# Mutating a nanobody against a PRC-barrel protein

The target, a PRC-barrel domain-containing protein from Bacteria candidate phyla: MLKSITEIGNSRVIDFDDSRILGKVTNWIINPEQRKISAFLIKPTGLFKTTLAVSTMDVIEYGPKLIIVKNESALVAPQEVVHLPKLIRQRYKVLGNPVVTQANKKLGTVSELLFETIDSTIQRIYVEPNFLGALKQPDLIISADKIIQITPQKIVVQNDDYAWQPTKTTAIAAH

The starting binder, a nanobody: DVQLQASGGGSVQAGGSLRLSCVASQNNVILFFMGWYRQVPGSQRERVALILGLSTYYAGSVEGRFTISRDNAKNSIYLQMNNLKPEDSAVYYCRAFYGGFYWGQGTQVTVSS

The two are predicted to dock like this:
């Protein structure tokens, strides 16, 4: 199933065993080489709590503005998730980054990202055109197999004749 | 905000059946994460049944006897309770997640031997 990162980024984390709110998603961490969401950063419920992490491998279900884990042990210090401290320092955000073709044609900025819940792989990015001097244009939808490179500063996609699509970003968009 | 209204409790002899209903005020909140809980005095509420997306889950003590179901047209979920035992006597609550957890008011189930 495809899920919107912007919806999930505003989600609560709930344990399956006790049906309790464990915390709130505050960020997500991308592995650019694997093209995956590696983890979510969580502010735990309670006062004076440090940021914890949930590996996407420990998520049992994604719902509307919620993430289900088995229990509290899924929330760990970020250094306990393989490679996560390095990925955090590298700051691969993707959302809000410029998108360019291999020929350096600027297409716009990333407005949304859809990922596959089964394997956490990035499936699509939505690209909002620049507004300056602009007619409103719908977002461009780019399949992940057209992505050449993800860097901290930009996303590079194949040269292609991309067709603009109407802007209707939902977590449950068809196909 | 979600308001949940549970009903269908009552008194029944052991081996009997009851059907609990829970109506939610918000569209589609029941479709993903909703459940039935029960509480006897002096104990914590225990989860009896859960809908999570397309899946259903049951406490071991009620498995095979209780069935959780939903009716999307009525924005409702149900708990069909069959072969009731005295230890099933409790106040039953429905619960749903929508940005946070919400409880319905309890409905009393009493099973006499």
């Amino acid at each position: 199933m495809l899920k919107s990162i912007t919806e999930i980024g505003n989600s609560r984390v709930i344990d399956f065993d006790d049906s309790r709110i464990l915390g709130k998603v505050t960020n997500w961490i991308i592995n650019p080489e694997q093209r995956k969401i590696s983890a979510f950063l969580i502010k735990p419920t309670g006062l004076f709590k440090t940021t914890l992490a949930v590996s996407t491998m420990d998520v049992i279900e994604y719902g509307p503005k919620l993430i289900i884990v088995k229990n509290e042990s899924a929330l760990v210090a970020p250094q306990e998730v393989v490679h996560l401290p390095k990925l955090i320092r590298q700051r691969y955000k993707v959302l809000g980054n410029p998108v360019v073709t291999q020929a350096n044609k600027k297409l716009g900025t990333v407005s949304e990202l859809l990922f596959e819940t089964i394997d956490s792989t990035i499936q699509r990015i939505y690209v909002e055109p620049n507004f300056l001097g602009a007619l409103k244009q719908p977002d461009l939808i780019i399949s992940a197999d057209k992505i050449i490179q993800i860097t901290p500063q930009k996303i590079v996609v194949q040269n292609d004749d991309y067709a603009w699509q109407p802007t209707k970003t939902t977590a449950i968009a068809a196909h | 905000d979600v308001q949940l209204q549970a009903s269908g409790g009552g008194s029944v002899q052991a081996g009997g059946s009851l059907r609990l209903s829970c109506v939610a005020s918000q569209n589609n909140v029941i479709l993903f994460f909703m459940g039935w809980y029960r509480q006897v005095p002096g104990s914590q509420r225990e989860r009896v049944a859960l809908i999570l997306g397309l899946s259903t889950y049951y406490a071991g003590s009620v498995e095979g006897r209780f069935t959780i179901s939903r009716d999307n047209a009525k924005n409702s979920i149900y708990l069909q309770m069959n072969n009731l035992k005295p230890e099933d006597s409790a106040v039953y609550y429905c619960r749903a997640f929508y940005g946070g957890f919400y409880w319905g008011q309890g409905t009393q189930v009493t099973v006499s031997s």

Residues are numbered sequentially along each chain, without an antibody numbering scheme. Every structure and outcome here is computed, and nothing has been measured.

The site lies mostly on strands. It offers hydrophobic side chains (I14, I21, L66, I68, and F16 and P64 in loops) among polar ones (R12, S19, R20, E61). The binder's three CDR loops cover the hydrophobic surface, while its Y37, R47 and R95 hydrogen-bond to target S19. Each mutant is compared with the reference, the best design so far, which is initially the starting binder.

## Y57V and F97I

Binder Y57 in CDR2 lies against target F16, and F97 in CDR3 contacts target R12, I14, I21 and L66. Can smaller, branched side chains replace both rings?

Prediction: The pair is severely damaging, and the reference stays. The model finds no reliable placement for the binder. Lost hydrophobic coverage is a plausible cause, but this mutant cannot apportion the blame.

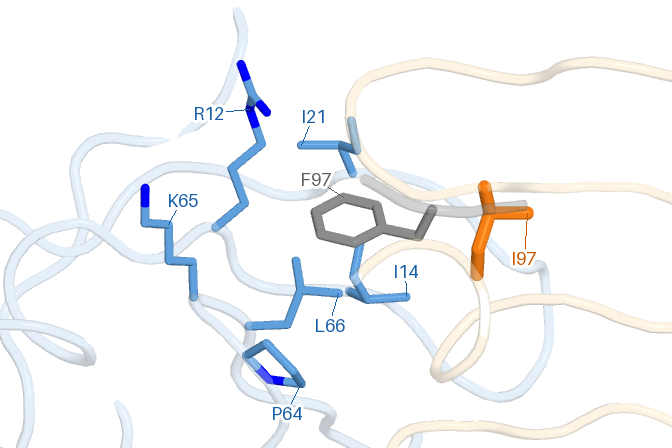
F97I beside target R12, I14, I21 and L66, with the old side chain gray, the new one orange and target residues blue. In every panel, a dashed line is a polar contact in that particular model; the discussion ignores those that don't recur across predictions.

## L52F

Binder L52 in CDR2 touches target F16, E61 and I68. What does an aromatic ring do here?

Prediction: L52F is tolerated, but it is not adopted. F52 keeps the same partners, while binder F32 loses target Y62 and binder F33 loses target S19. The extra bulk apparently fits without adding anything useful.

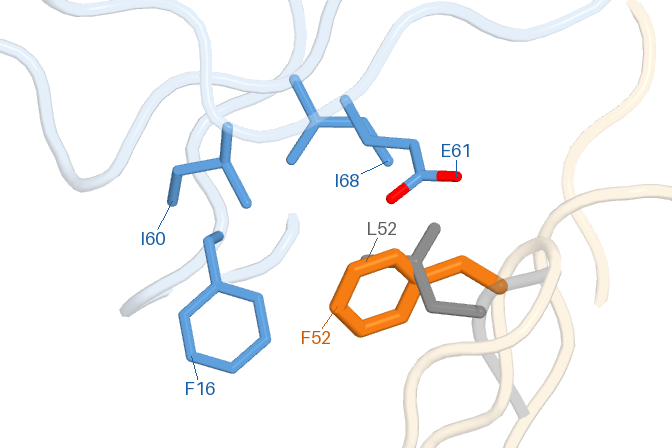
L52F with target F16, I60, E61 and I68.

## L52I and G99D

Binder L52 again starts against target F16, E61 and I68, while G99 in CDR3 only grazes target R12. How do a leucine isomer and an added negative charge fare?

Prediction: The modelled interface improves, and both mutations enter the reference. I52 touches target F16 and I68, and D99 still only brushes R12. Isoleucine may fit better, or aspartate may feel the arginine's charge, but the contacts establish neither explanation.

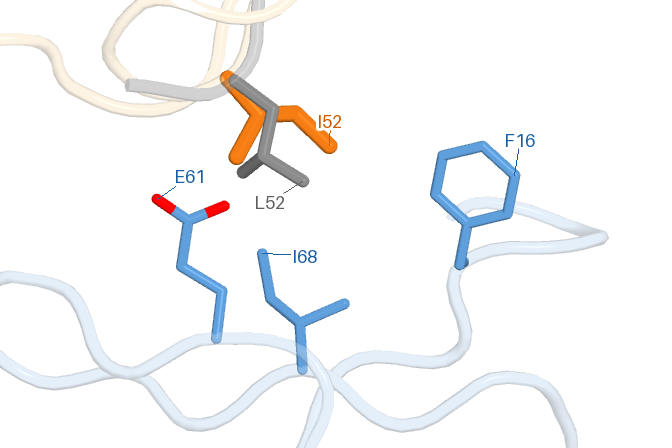
L52I with target F16, E61 and I68.

## I30V and F33D

In CDR1, binder I30 has no lasting target contact, whereas F33 rests on target I14, S19 and I68. What follows from shortening one and making the other acidic?

Prediction: This mutant is far less likely to bind, by the model, and is dropped. No dependable pose emerges. F33D is the likelier culprit because it would put a charge against two isoleucines, though I30V is not tested separately.

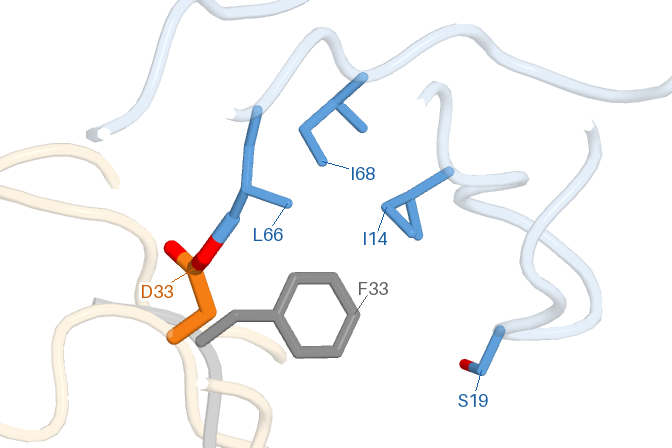
F33D with target I14, S19, L66 and I68.

## G53P

Binder G53 in CDR2 makes no steady contact with the target. What happens when flexible glycine becomes rigid proline?

Prediction: G53P is predicted to strengthen binding and joins the reference. P53 meets target G63. Binder L54 now lies against target E61, and both L54 and S55 form backbone hydrogen bonds with it. Meanwhile binder F32 gives up target E61, G63 and L66. Proline probably holds CDR2 in a shape that suits this strand, so a mutation can act through its neighbours.

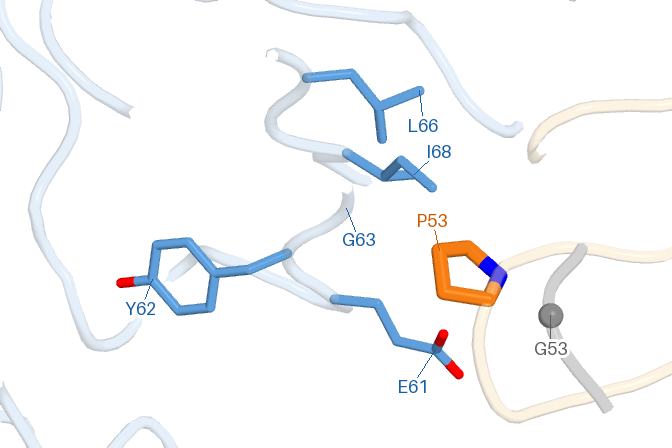
G53P with target E61, Y62, G63, L66 and I68.

## F32Y

Binder F32 in CDR1 now rests on target P64. Does adding a hydroxyl matter?

Prediction: The effect is neutral, so the reference keeps phenylalanine. Y32 contacts the same proline, which suggests that the ring does the work.

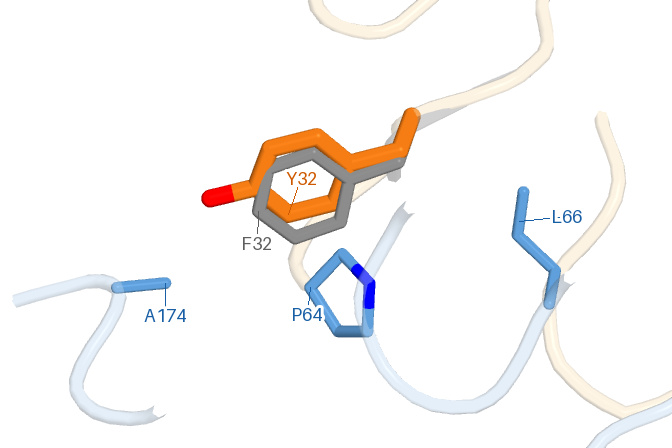
F32Y with target P64, L66 and A174.

## L50R

Binder L50 in CDR2 sits against target F16, which precedes the acidic D17 and D18. How does arginine fare here?

Prediction: L50R is predicted to weaken binding greatly and is discarded. The model can no longer dock the binder with confidence. A long, charged side chain probably disrupts the hydrophobic fit around F16, whatever the nearby acids offer.

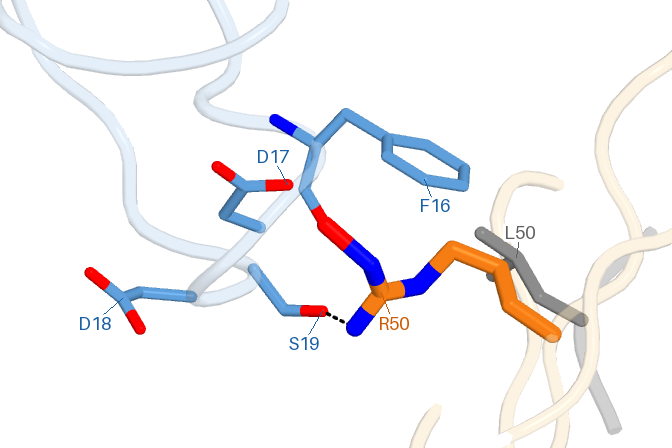
L50R with target F16, D17, D18 and S19.

## G100E

Binder G100 in CDR3 makes only glancing contact with target I21. What does a glutamate change?

Prediction: The modelled interface is about as good as before, and the reference stands. E100 also just skims I21, so it probably remains largely exposed to solvent. Binder F33 gains target F16 and binder D99 gains a backbone hydrogen bond to target R12, without a net benefit.

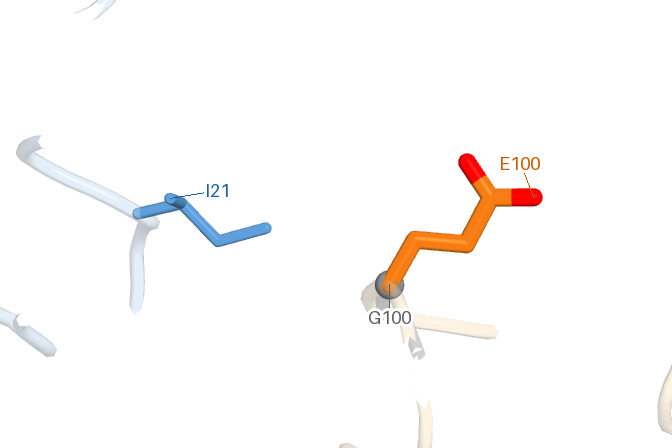
G100E with target I21.

## F32Y and G100E

Binder F32 touches target P64, and G100 grazes target I21. Do these two mutations behave differently together?

Prediction: The combination is tolerated, with no gain, and is set aside. Y32 stays on P64, E100 lightly touches target R12 and I21, and binder D99 again makes its backbone bond to R12. Both positions seem peripheral.

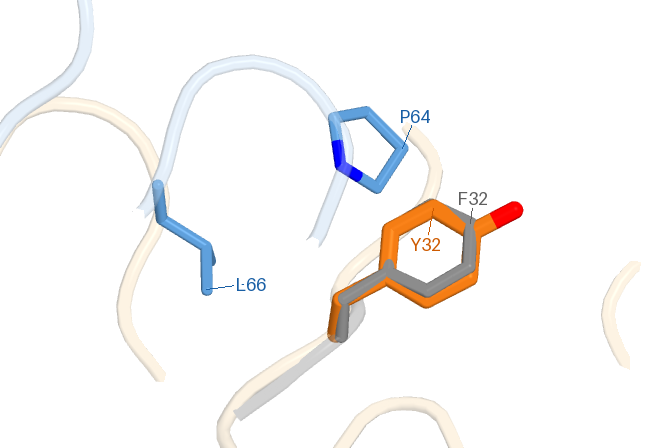
F32Y with target P64 and L66.

## M34A

Binder M34, in CDR1 next to F33, has no stable target contact. What does trimming it to alanine do?

Prediction: M34A is advantageous and becomes part of the reference. A34 does not engage the target either, but binder F33 gains contact with target F16. This position usually faces the nanobody core, so a smaller residue may let the loop settle differently.

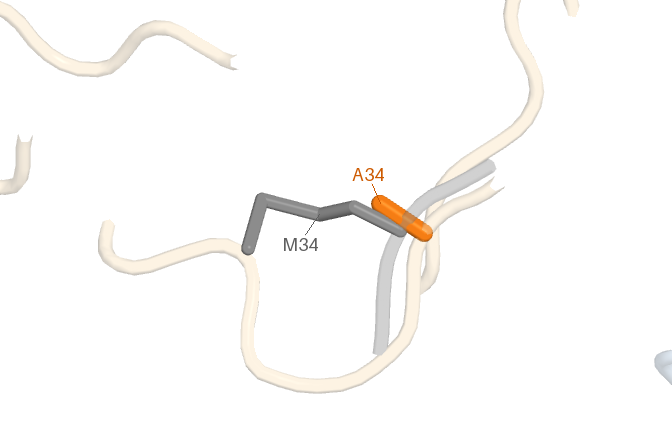
M34A, with no target residue close enough to be drawn.

## F97I

Binder F97 in CDR3 spans target R12, I14, I21 and L66. How does isoleucine perform as a single mutation?

Prediction: The modelled interface deteriorates, so F97 stays. I97 touches target I14, S19 and I21 but not R12 or L66. Binder Y37 and R95 lose hydrogen bonds to target S19, and R47 loses its bond to the target F16 backbone. New contacts from binder P53 and Y98 do not compensate. The broad ring probably helps seat the whole binder, which also fits the result with Y57V.

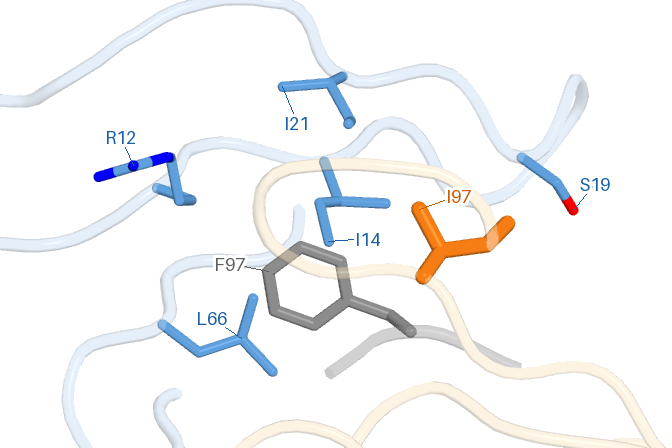
F97I with target R12, I14, S19, I21 and L66.

## L54Y

Binder L54 in CDR2 touches target M1 and E61, with a backbone hydrogen bond to E61. What does tyrosine bring?

Prediction: Binding is expected to stay about the same, and L54 is retained. Y54 preserves those interactions and adds a hydrogen bond to target K3. Binder P53 also reaches target L66, and D99 bonds to target R12. Extra contacts need not pay, perhaps because exposed hydrogen bonds compete with water.

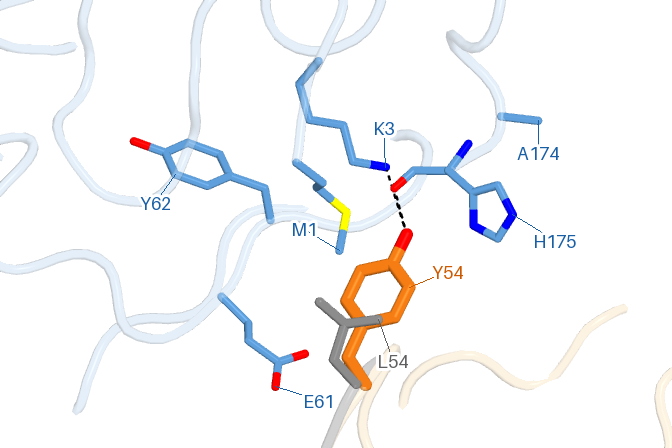
L54Y with target M1, K3, E61 and Y62.

## S55Y and F101Y

Binder S55 in CDR2 hydrogen-bonds to target E61 through its backbone and side chain. F101 in CDR3 covers target I14, S19, R20 and I21. What if both become tyrosine?

Prediction: The modelled interface deteriorates sharply, and neither mutation is kept. Y55 trades the E61 bonds for contact with target F16 and I60. Y101 hydrogen-bonds to the backbone of target S19 and I21 but leaves I14, and binder R95 loses its S19 bond. Binder P53 and L54 also lose contacts, while F32 gains some. Both loops appear disturbed, and either mutation could be responsible.

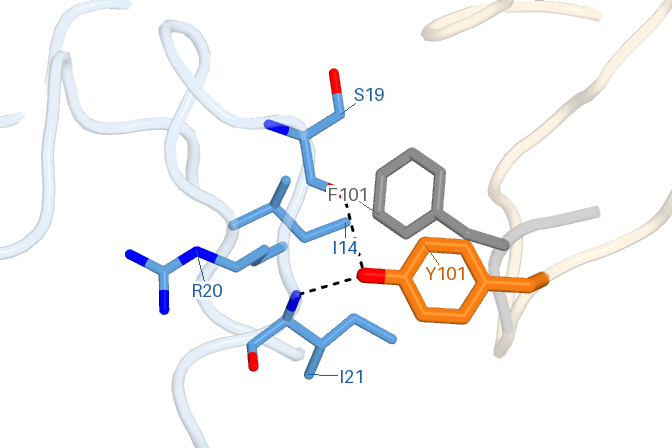
F101Y with target I14, S19, R20 and I21.

## F101R

Binder F101 lies across target I14, S19, R20 and I21. Can arginine take over?

Prediction: By the model, this mutant is less likely to bind, and the reference is unchanged. R101 holds no steady target contact, and binder R95 no longer rests against target S19. A positive charge probably suits neither the isoleucines nor target R20.

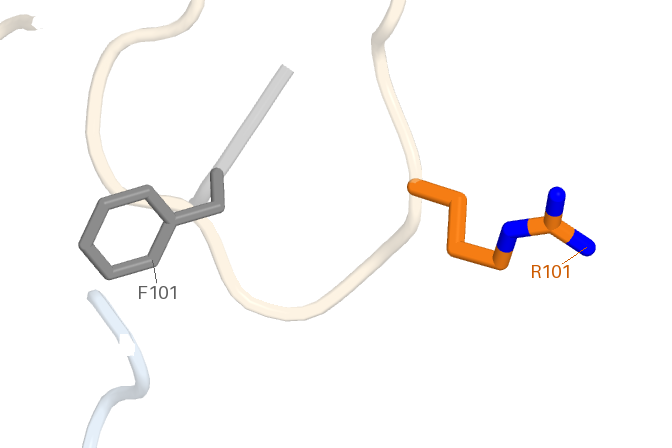
F101R, with the old binder laid onto the new pose and no target residue close enough to be drawn.

## F32Y

Binder F32 still touches target P64, but the reference now carries M34A. Does tyrosine act differently in this background?

Prediction: F32Y again makes no appreciable difference and is left out. Y32 keeps the P64 contact, so either ring seems to serve.

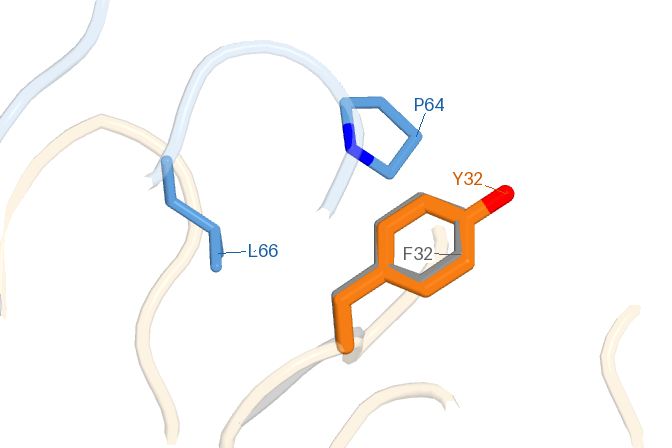
F32Y with target P64 and L66.

## What this target wants

The best design carries M34A, L52I, G53P and G99D. Its modelled interface is confident, and it is predicted to be far better than the start.

Its sequence: DVQLQASGGGSVQAGGSLRLSCVASQNNVILFFAGWYRQVPGSQRERVALIIPLSTYYAGSVEGRFTISRDNAKNSIYLQMNNLKPEDSAVYYCRAFYDGFYWGQGTQVTVSS

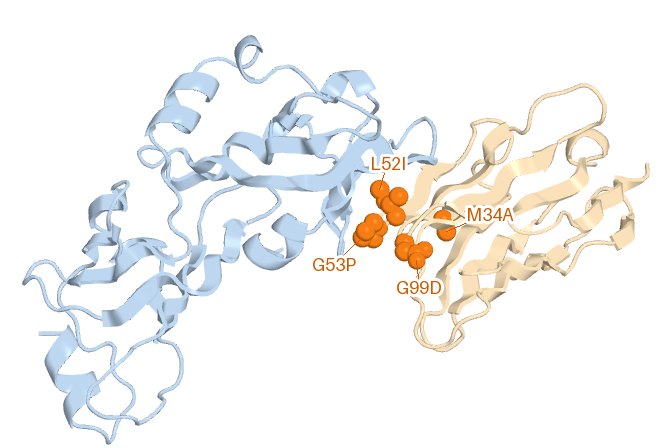
The final complex, with the target pale blue, the binder pale orange and the side chains that differ from the start as orange spheres.

The predictions favor hydrophobic cover for target I14, F16, I21, L66 and I68. Phenylalanines at binder 33, 97 and 101 supply much of it, with L50 and Y57 against target F16 and I52 against target I68. They also favor keeping the polar anchors: binder Y37, R47 and R95 around target S19, and L54 and S55 bonded to target E61. Proline at binder 53 and alanine at 34 appear to help by shaping the loops, while the benefit of I52 and D99 is known only as a pair.

Binder positions 32 and 54 accept tyrosine, and 100 accepts glutamate, without predicted gain. The model argues against arginine at 50 or 101 and isoleucine at 97. Aspartate at 33, valine at 57 and tyrosine at 55 or 101 are also suspect, although each appears only in a damaging pair.